The starting design was a 63-residue minibinder against a transcriptional regulator from Mycolicibacterium.

Target sequence: MSHRFQGRCRYCDESFTVSQGDGVFFHLLHCDRCGEAKPIGFEELGELHLRYLESLPNGHCLLDAHRDAYVRVHIAVEPVSTADYRAGVHALAGECGCGGRFRFDAPPRCPVCRSTRITLAQGSGNQSM

Starting design: PFRVRELRREGDEFIVTDEDGNTYRAEVPEDVSPDDVLPFRFKDVVIALTRTNKVYVFERVEQ

In silico complex, binder last:
């Protein structure tokens, strides 16, 4: 679930909201240079996301064997490795306006000084759909 | 690209209407809310993805 935290930069002492974690129907990536958050919707990923679901145990299959067969007839995709999936998501997410790239493994950053030295306060978080 | 104009429940079915006026139907269990699915097109079919990674395949309604 995507959550919002109160962050404080340990370098410049600025306070700000930090978004982290995937939403219900999107991945949340951060720019590896400026820390900007970018949601990548599963509908934008399309077939790539269906290939990811096929790689999971009981992915998009219904429990009813008849409906599972029906789904497989219409959604006949080859599964994708986690590495190839993440590479495809990175390719779709593209470049940030600041010249960095959006990535799964990029940390959030202070919006003032771009430091990754941030303390996060537990407490309130909002889930995104 | 495919764009959803409306997604609603009608009895035991979900109904999707796209911006071109095409209508698609799928049987979806009563415990699945229209607010908890993501509709999109894959190849020649419309699907809805649920929060639990289940997929419902829609059939186009002929005129």

The binder lay against the target through its fourth, fifth and sixth strands. Its L38 and L49 covered the target's F25 and F42, while its F40, F42 and I47 met a helical surface bearing the target's E43, E47 and L50. The sixth strand ran past the target's H60 and L62 to Y70 and V71. All structures and outcomes described here are computed predictions, and none was checked by experiment. Each round altered the parent, meaning the best design up to that point.

## Round 1

The changes were A26D, F42V and V55W. Binder A26 had no stable contact, binder F42 lay against target E47, L50, I75 and V77, and V55 touched target H60. Predicted binding improved, and the variant became the parent.

D26 formed a salt bridge with target R67, V42 met target G46, E47 and I75, and W55 spread across target L50, H60, V71 and V77. Binder K43 also paired with target E47. Complementary charges and a large ring covering nonpolar surface could both have helped, although no change was tested alone.

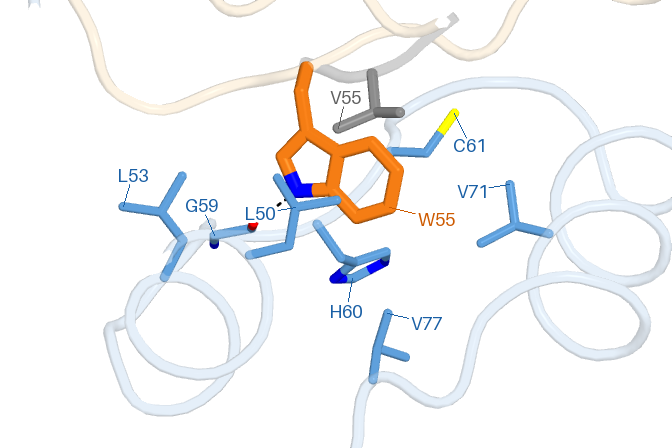
V55W near target L50, H60, V71 and V77, with the old side chain gray, the new one orange and target residues blue. Each close-up shows one of several predicted models, with close polar atoms joined by dashes; the text goes by what most predictions agree on, which may be fewer bonds.

## Round 2

D26N, L38I and E59D altered the partner of target R67, the leucine against target F25 and E43, and the glutamate against target Y70. Modelled recognition of the target was far poorer than in the parent.

The variant could not be placed reliably. Asparagine lacks the charge for a salt bridge, and isoleucine branches closer to the backbone than leucine, so even these conservative changes may have been costly.

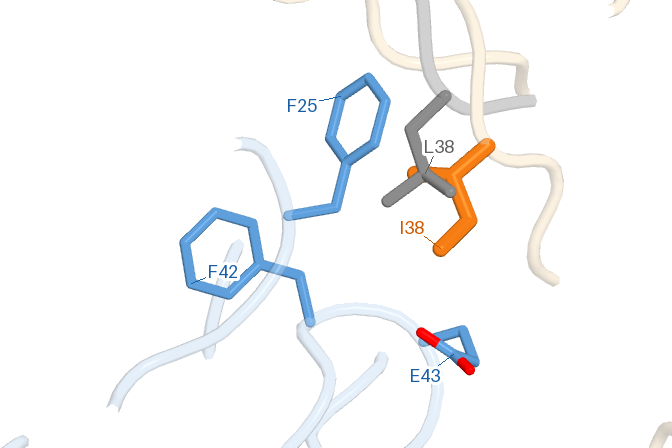
L38I beside target F25, F42 and E43.

## Round 3

F40R, E59I and R60I were combined. Binder F40 had covered target E43, G46 and L50, while E59 rested on target Y70 and R60 grazed it. On this prediction, the changes would make binding much weaker.

No dependable complex emerged. Arginine might pair with target E43, but it probably replaced a flat ring poorly over the helix surface that glycine leaves open.

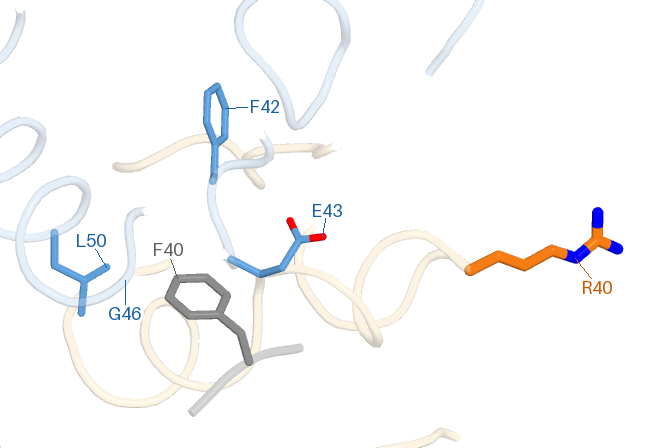
F40R laid onto the parent's pose, near target E43, G46 and L50.

## Round 4

L38F, R51V and E59L replaced residues touching target F25 and E43, target V24, and target Y70, respectively. Predicted binding worsened sharply.

The binder's position became uncertain. All three replacements were hydrophobic, but a rigid ring at 38 may have crowded target F25, and valine at 51 may have been too short to reach target V24.

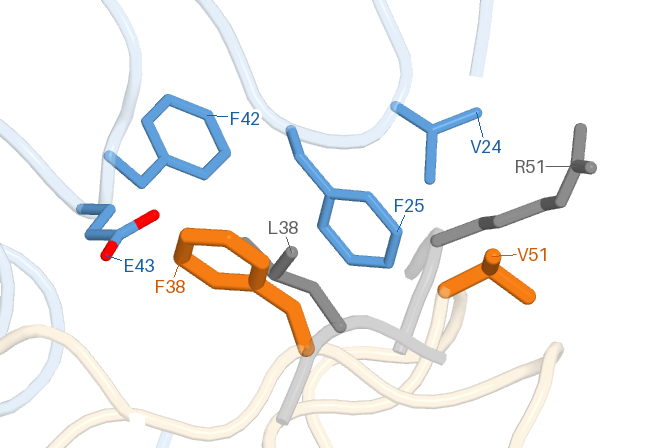
L38F and R51V near target V24, F25, F42 and E43.

## Round 5

This round introduced R51N, F58P and R60Y. Binder R51 had touched target V24, F58 had no lasting contact, and R60 only brushed target Y70. Computed recognition fell far below that of the parent.

There was no trustworthy binding mode to inspect. Proline lacks a backbone NH and may have disrupted the sixth strand, while position 51 again lost its long side chain.

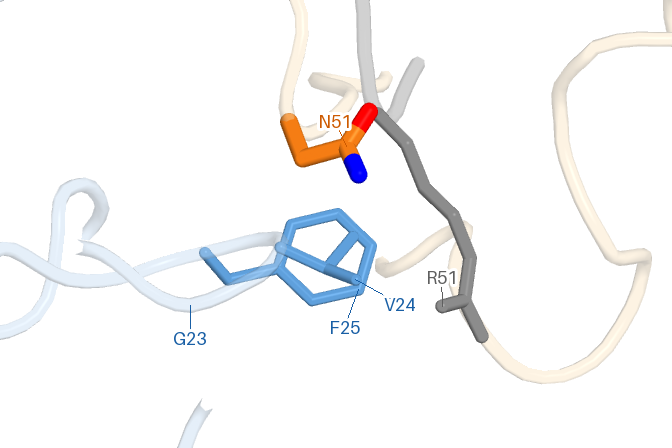
R51N beside target G23, V24 and F25.

## Round 6

L38F, F40K and E59K altered the contacts with target F25 and E43, with target E43, G46 and L50, and with target Y70, respectively. The prediction was for much weaker binding.

The model found no convincing arrangement. As with arginine earlier, a positive charge at 40 may not have compensated for the lost ring, though the other changes could also have been responsible.

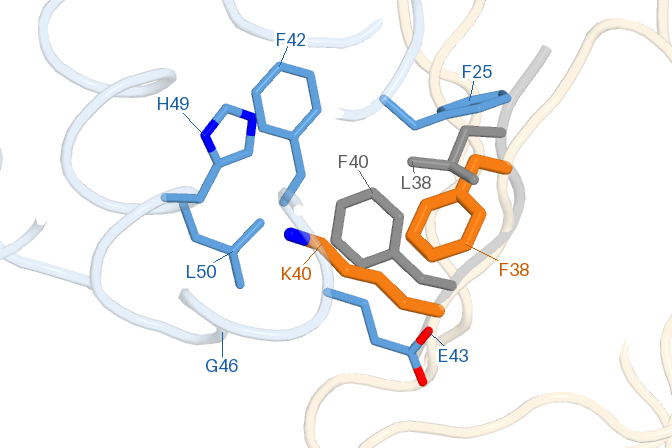
F40K and L38F near target F25, F42, E43, G46 and L50.

## Round 7

L7F changed a first-strand residue with no regular target contact, and E59V changed the residue against target Y70. Binding was predicted to worsen greatly.

Placement on the target was again unreliable, and the contacts did not explain why. A bulkier residue at 7 might have disturbed the binder's own fold.

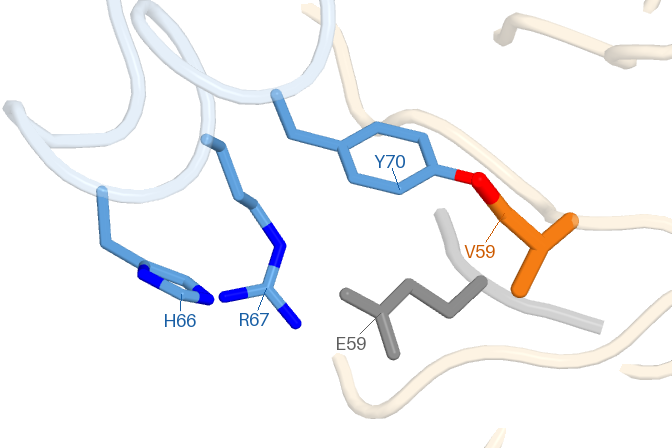
E59V near target H66, R67 and Y70.

## Round 8

T52S and F58L, at positions without persistent target contacts, were combined with E59V, at the position facing target Y70. Modelled recognition improved over the parent, and all three changes were carried forward.

V59 lay against target Y70, a reasonable match for a nonpolar side chain, while S52 and L58 formed no stable contacts. Binder W55 gained target L53, and D26 packed less against target R67 but kept its salt bridge. Because E59V also appeared in round 7, L7F was the likelier cause of that loss.

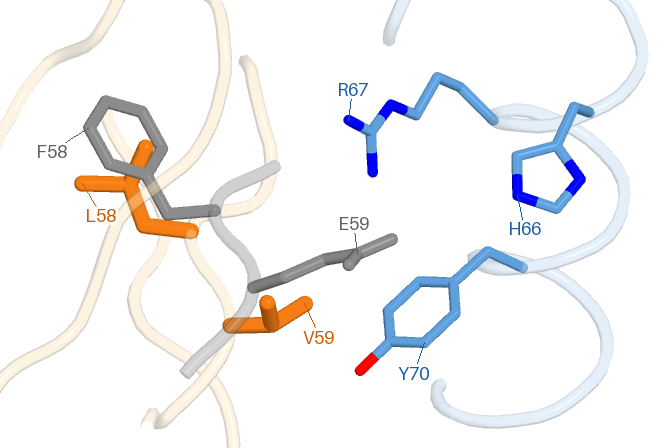
E59V and F58L, shown with target H66, R67 and Y70.

## Round 9

P29A and K54L replaced binder residues resting on target L63 and L62, respectively. On this prediction, the pair would weaken binding considerably.

No well-defined complex was obtained. Leucine might seem suited to target L62, but lysine offers a nonpolar stem with a tip that can stay solvated. Removing the proline may also have loosened its loop.

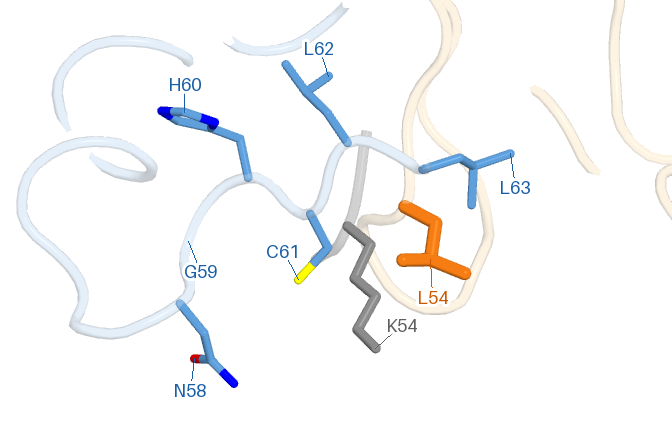
K54L beside the target loop from N58 to L63.

## Round 10

The changes were F40L, D44Q and K54R. Binder F40 had covered target E43, G46 and L50, D44 had no consistent contact, and K54 touched target L62. Predicted binding deteriorated markedly.

The model could not settle on a position. F40L preserved hydrophobicity and K54R preserved charge, suggesting that shape mattered at one or both sites, unless the loop change at 44 was responsible.

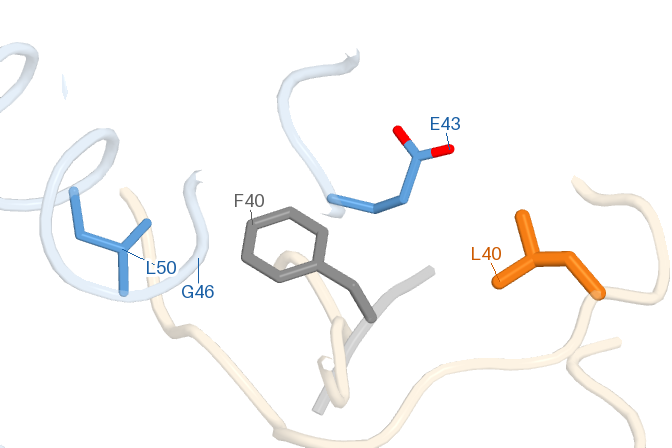
F40L laid onto the parent's pose, near target E43, G46 and L50.

## Round 11

D36E, K43M and L49Y were made together. Binder D36 had skimmed target F25, K43 formed a salt bridge with target E47, and L49 lay on target F25 and F42. Computed recognition was much poorer than in the parent.

The resulting placement was unreliable. Methionine could not maintain the charge pair, and tyrosine may have fitted poorly against the target's aromatic rings.

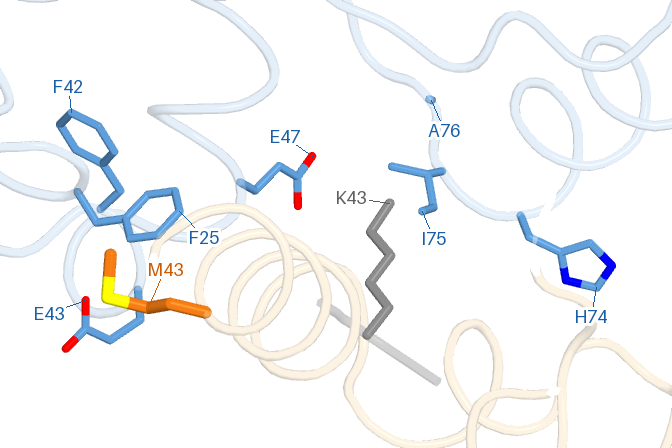
K43M laid onto the parent's pose, near target E43, E47, H74 and I75.

## Round 12

This round combined E27T, N53K and Y56R. Binder N53 had rested on target L53, while E27 lightly touched target L63 and R67, and Y56 lightly touched target C61 and L63. The changes were predicted to make binding far weaker.

No credible pose resulted. Removing an acid and adding two bases may have been unfavorable near the target's leucines and R67.

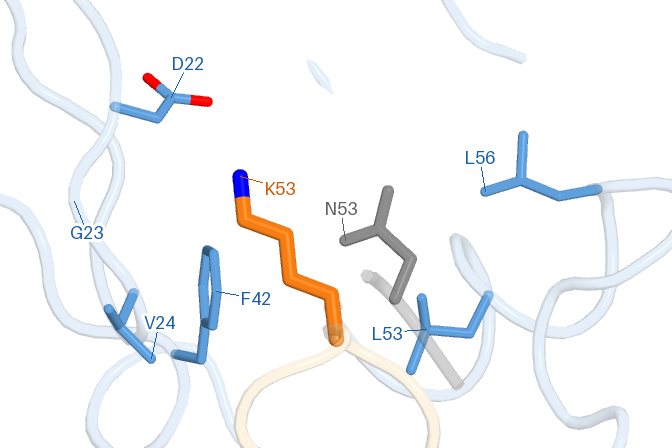
N53K near target V24, F42, L53 and L56.

## Round 13

E27H replaced a residue at the fringe of target L63 and R67, and P39I replaced one with no sustained target contact. Predicted binding improved, and this variant became the parent.

Neither new side chain held a target contact, although binder V45 gained one with target H74. The effect was probably indirect. Isoleucine suits a strand better than proline and may have steadied the segment carrying L38 and F40, but the two changes were not separated.

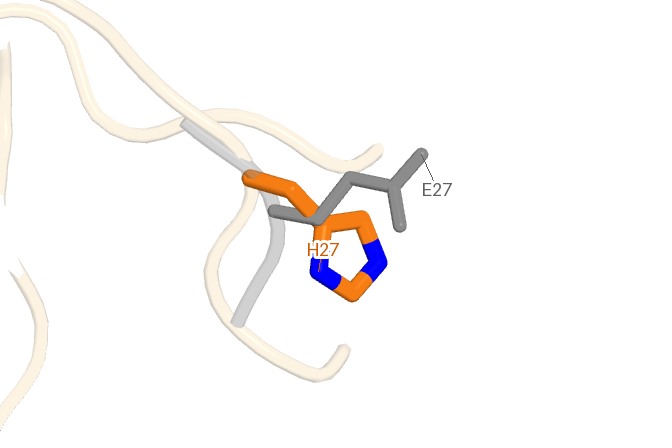
E27H, with no target residue close enough to be drawn.

## Round 14

The changes were D26V, D36Y and L49T. Binder D26 had paired with target R67, D36 grazed target F25, and L49 covered target F25 and F42. Modelled recognition was far poorer than in the parent.

V26 only brushed target L63, Y36 reached target M1 and V24, and T49 touched target L53 instead of the aromatic pair. The salt bridges to target R67 and E47 both disappeared. The new peripheral contacts apparently could not offset these losses.

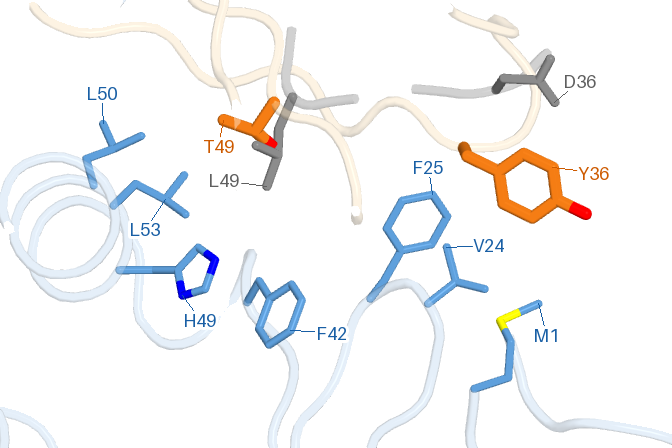
L49T and D36Y near target M1, V24, F25, F42 and L53.

## Round 15

V42I, S52P and W55M were combined. Binder V42 had sat against target G46, E47, L50 and I75, and S52 was just within reach of target N58. W55 covered target L50, H60, C61 and V71 and hydrogen-bonded to the backbone of target G59. On this prediction, binding would be much weaker.

The complex could not be modelled with confidence. Methionine has neither the broad ring nor the NH donor of tryptophan, making it a plausible cause, though proline could also have strained the loop.

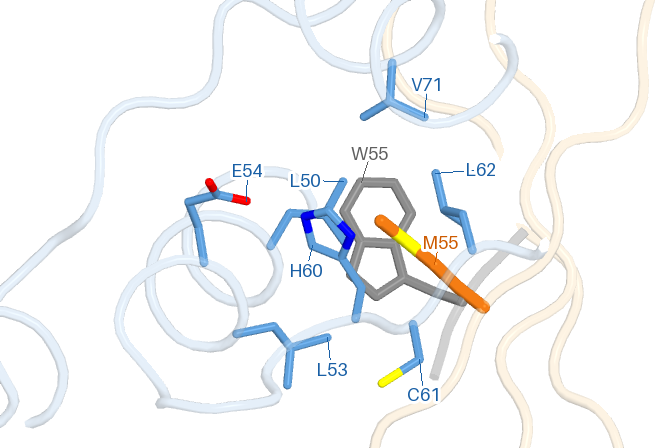
W55M near target L50, H60, C61 and V71.

## Round 16

This round made L38N, D44A and K54N. Binder L38 had contacted target F25, F42 and E43, while D44 skimmed target H74 and K54 skimmed target N58 and H60. Predicted binding worsened substantially.

N38 retained only target F25, A44 had no stable contact, and N54 touched target L62. Binder V45 and V59 lost target H74 and Y70, respectively. A polar amide probably covered the aromatic patch less well than leucine.

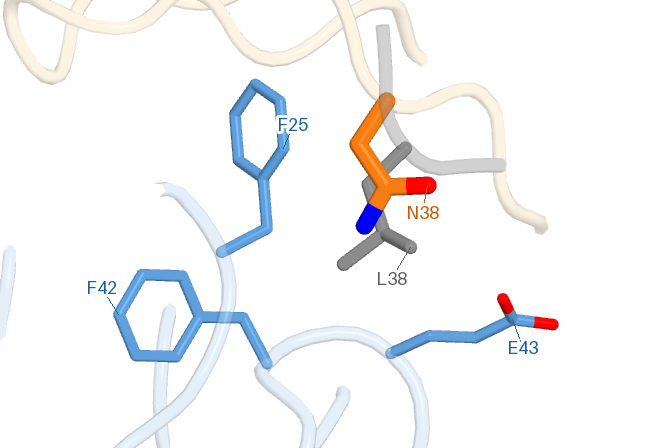
L38N beside target F25, F42 and E43.

## The resulting design

The best design came from round 13 and carried A26D, E27H, P39I, F42V, T52S, V55W, F58L and E59V. Its predicted binding was far better than that of the start, and its interface was modelled with confidence.

Final design: PFRVRELRREGDEFIVTDEDGNTYRDHVPEDVSPDDVLIFRVKDVVIALTRSNKWYVLVRVEQ

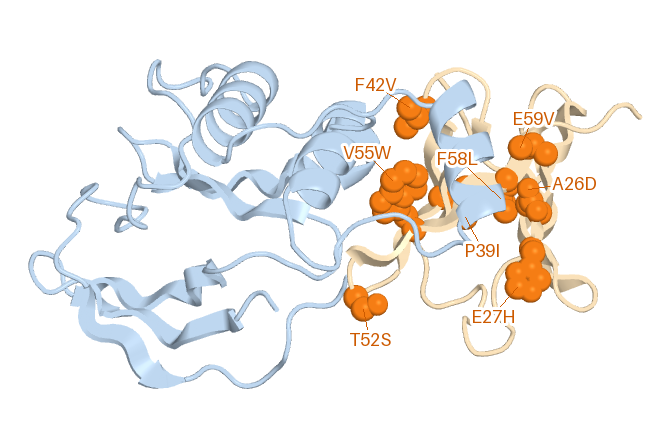
The final complex, with the target pale blue, the binder pale orange and side chains that differ from the start as orange spheres.

## What the predictions favor

The predictions favor a well-fitted nonpolar face on the binder's strands. Leucines at 38 and 49 cover target F25 and F42, phenylalanine at 40 lies over target E43 and G46, and V42 and I47 meet target L50. Tryptophan at 55 spans target L50, H60, C61 and V71 and hydrogen-bonds to the target's G59 backbone. Valines at 45, 57 and 59 line the target surface bearing Y70, V71, H74 and I75. Around this face, the models favor an acid at 26 for target R67, a base at 43 for target E47, and a long side chain at 51 for target V24.

The predictions argue against neutralizing those salt bridges, replacing L38, F40, L49, K54 or W55, and introducing proline in or beside the sixth strand. Because the changes came in groups, these preferences remain inferences about individual positions.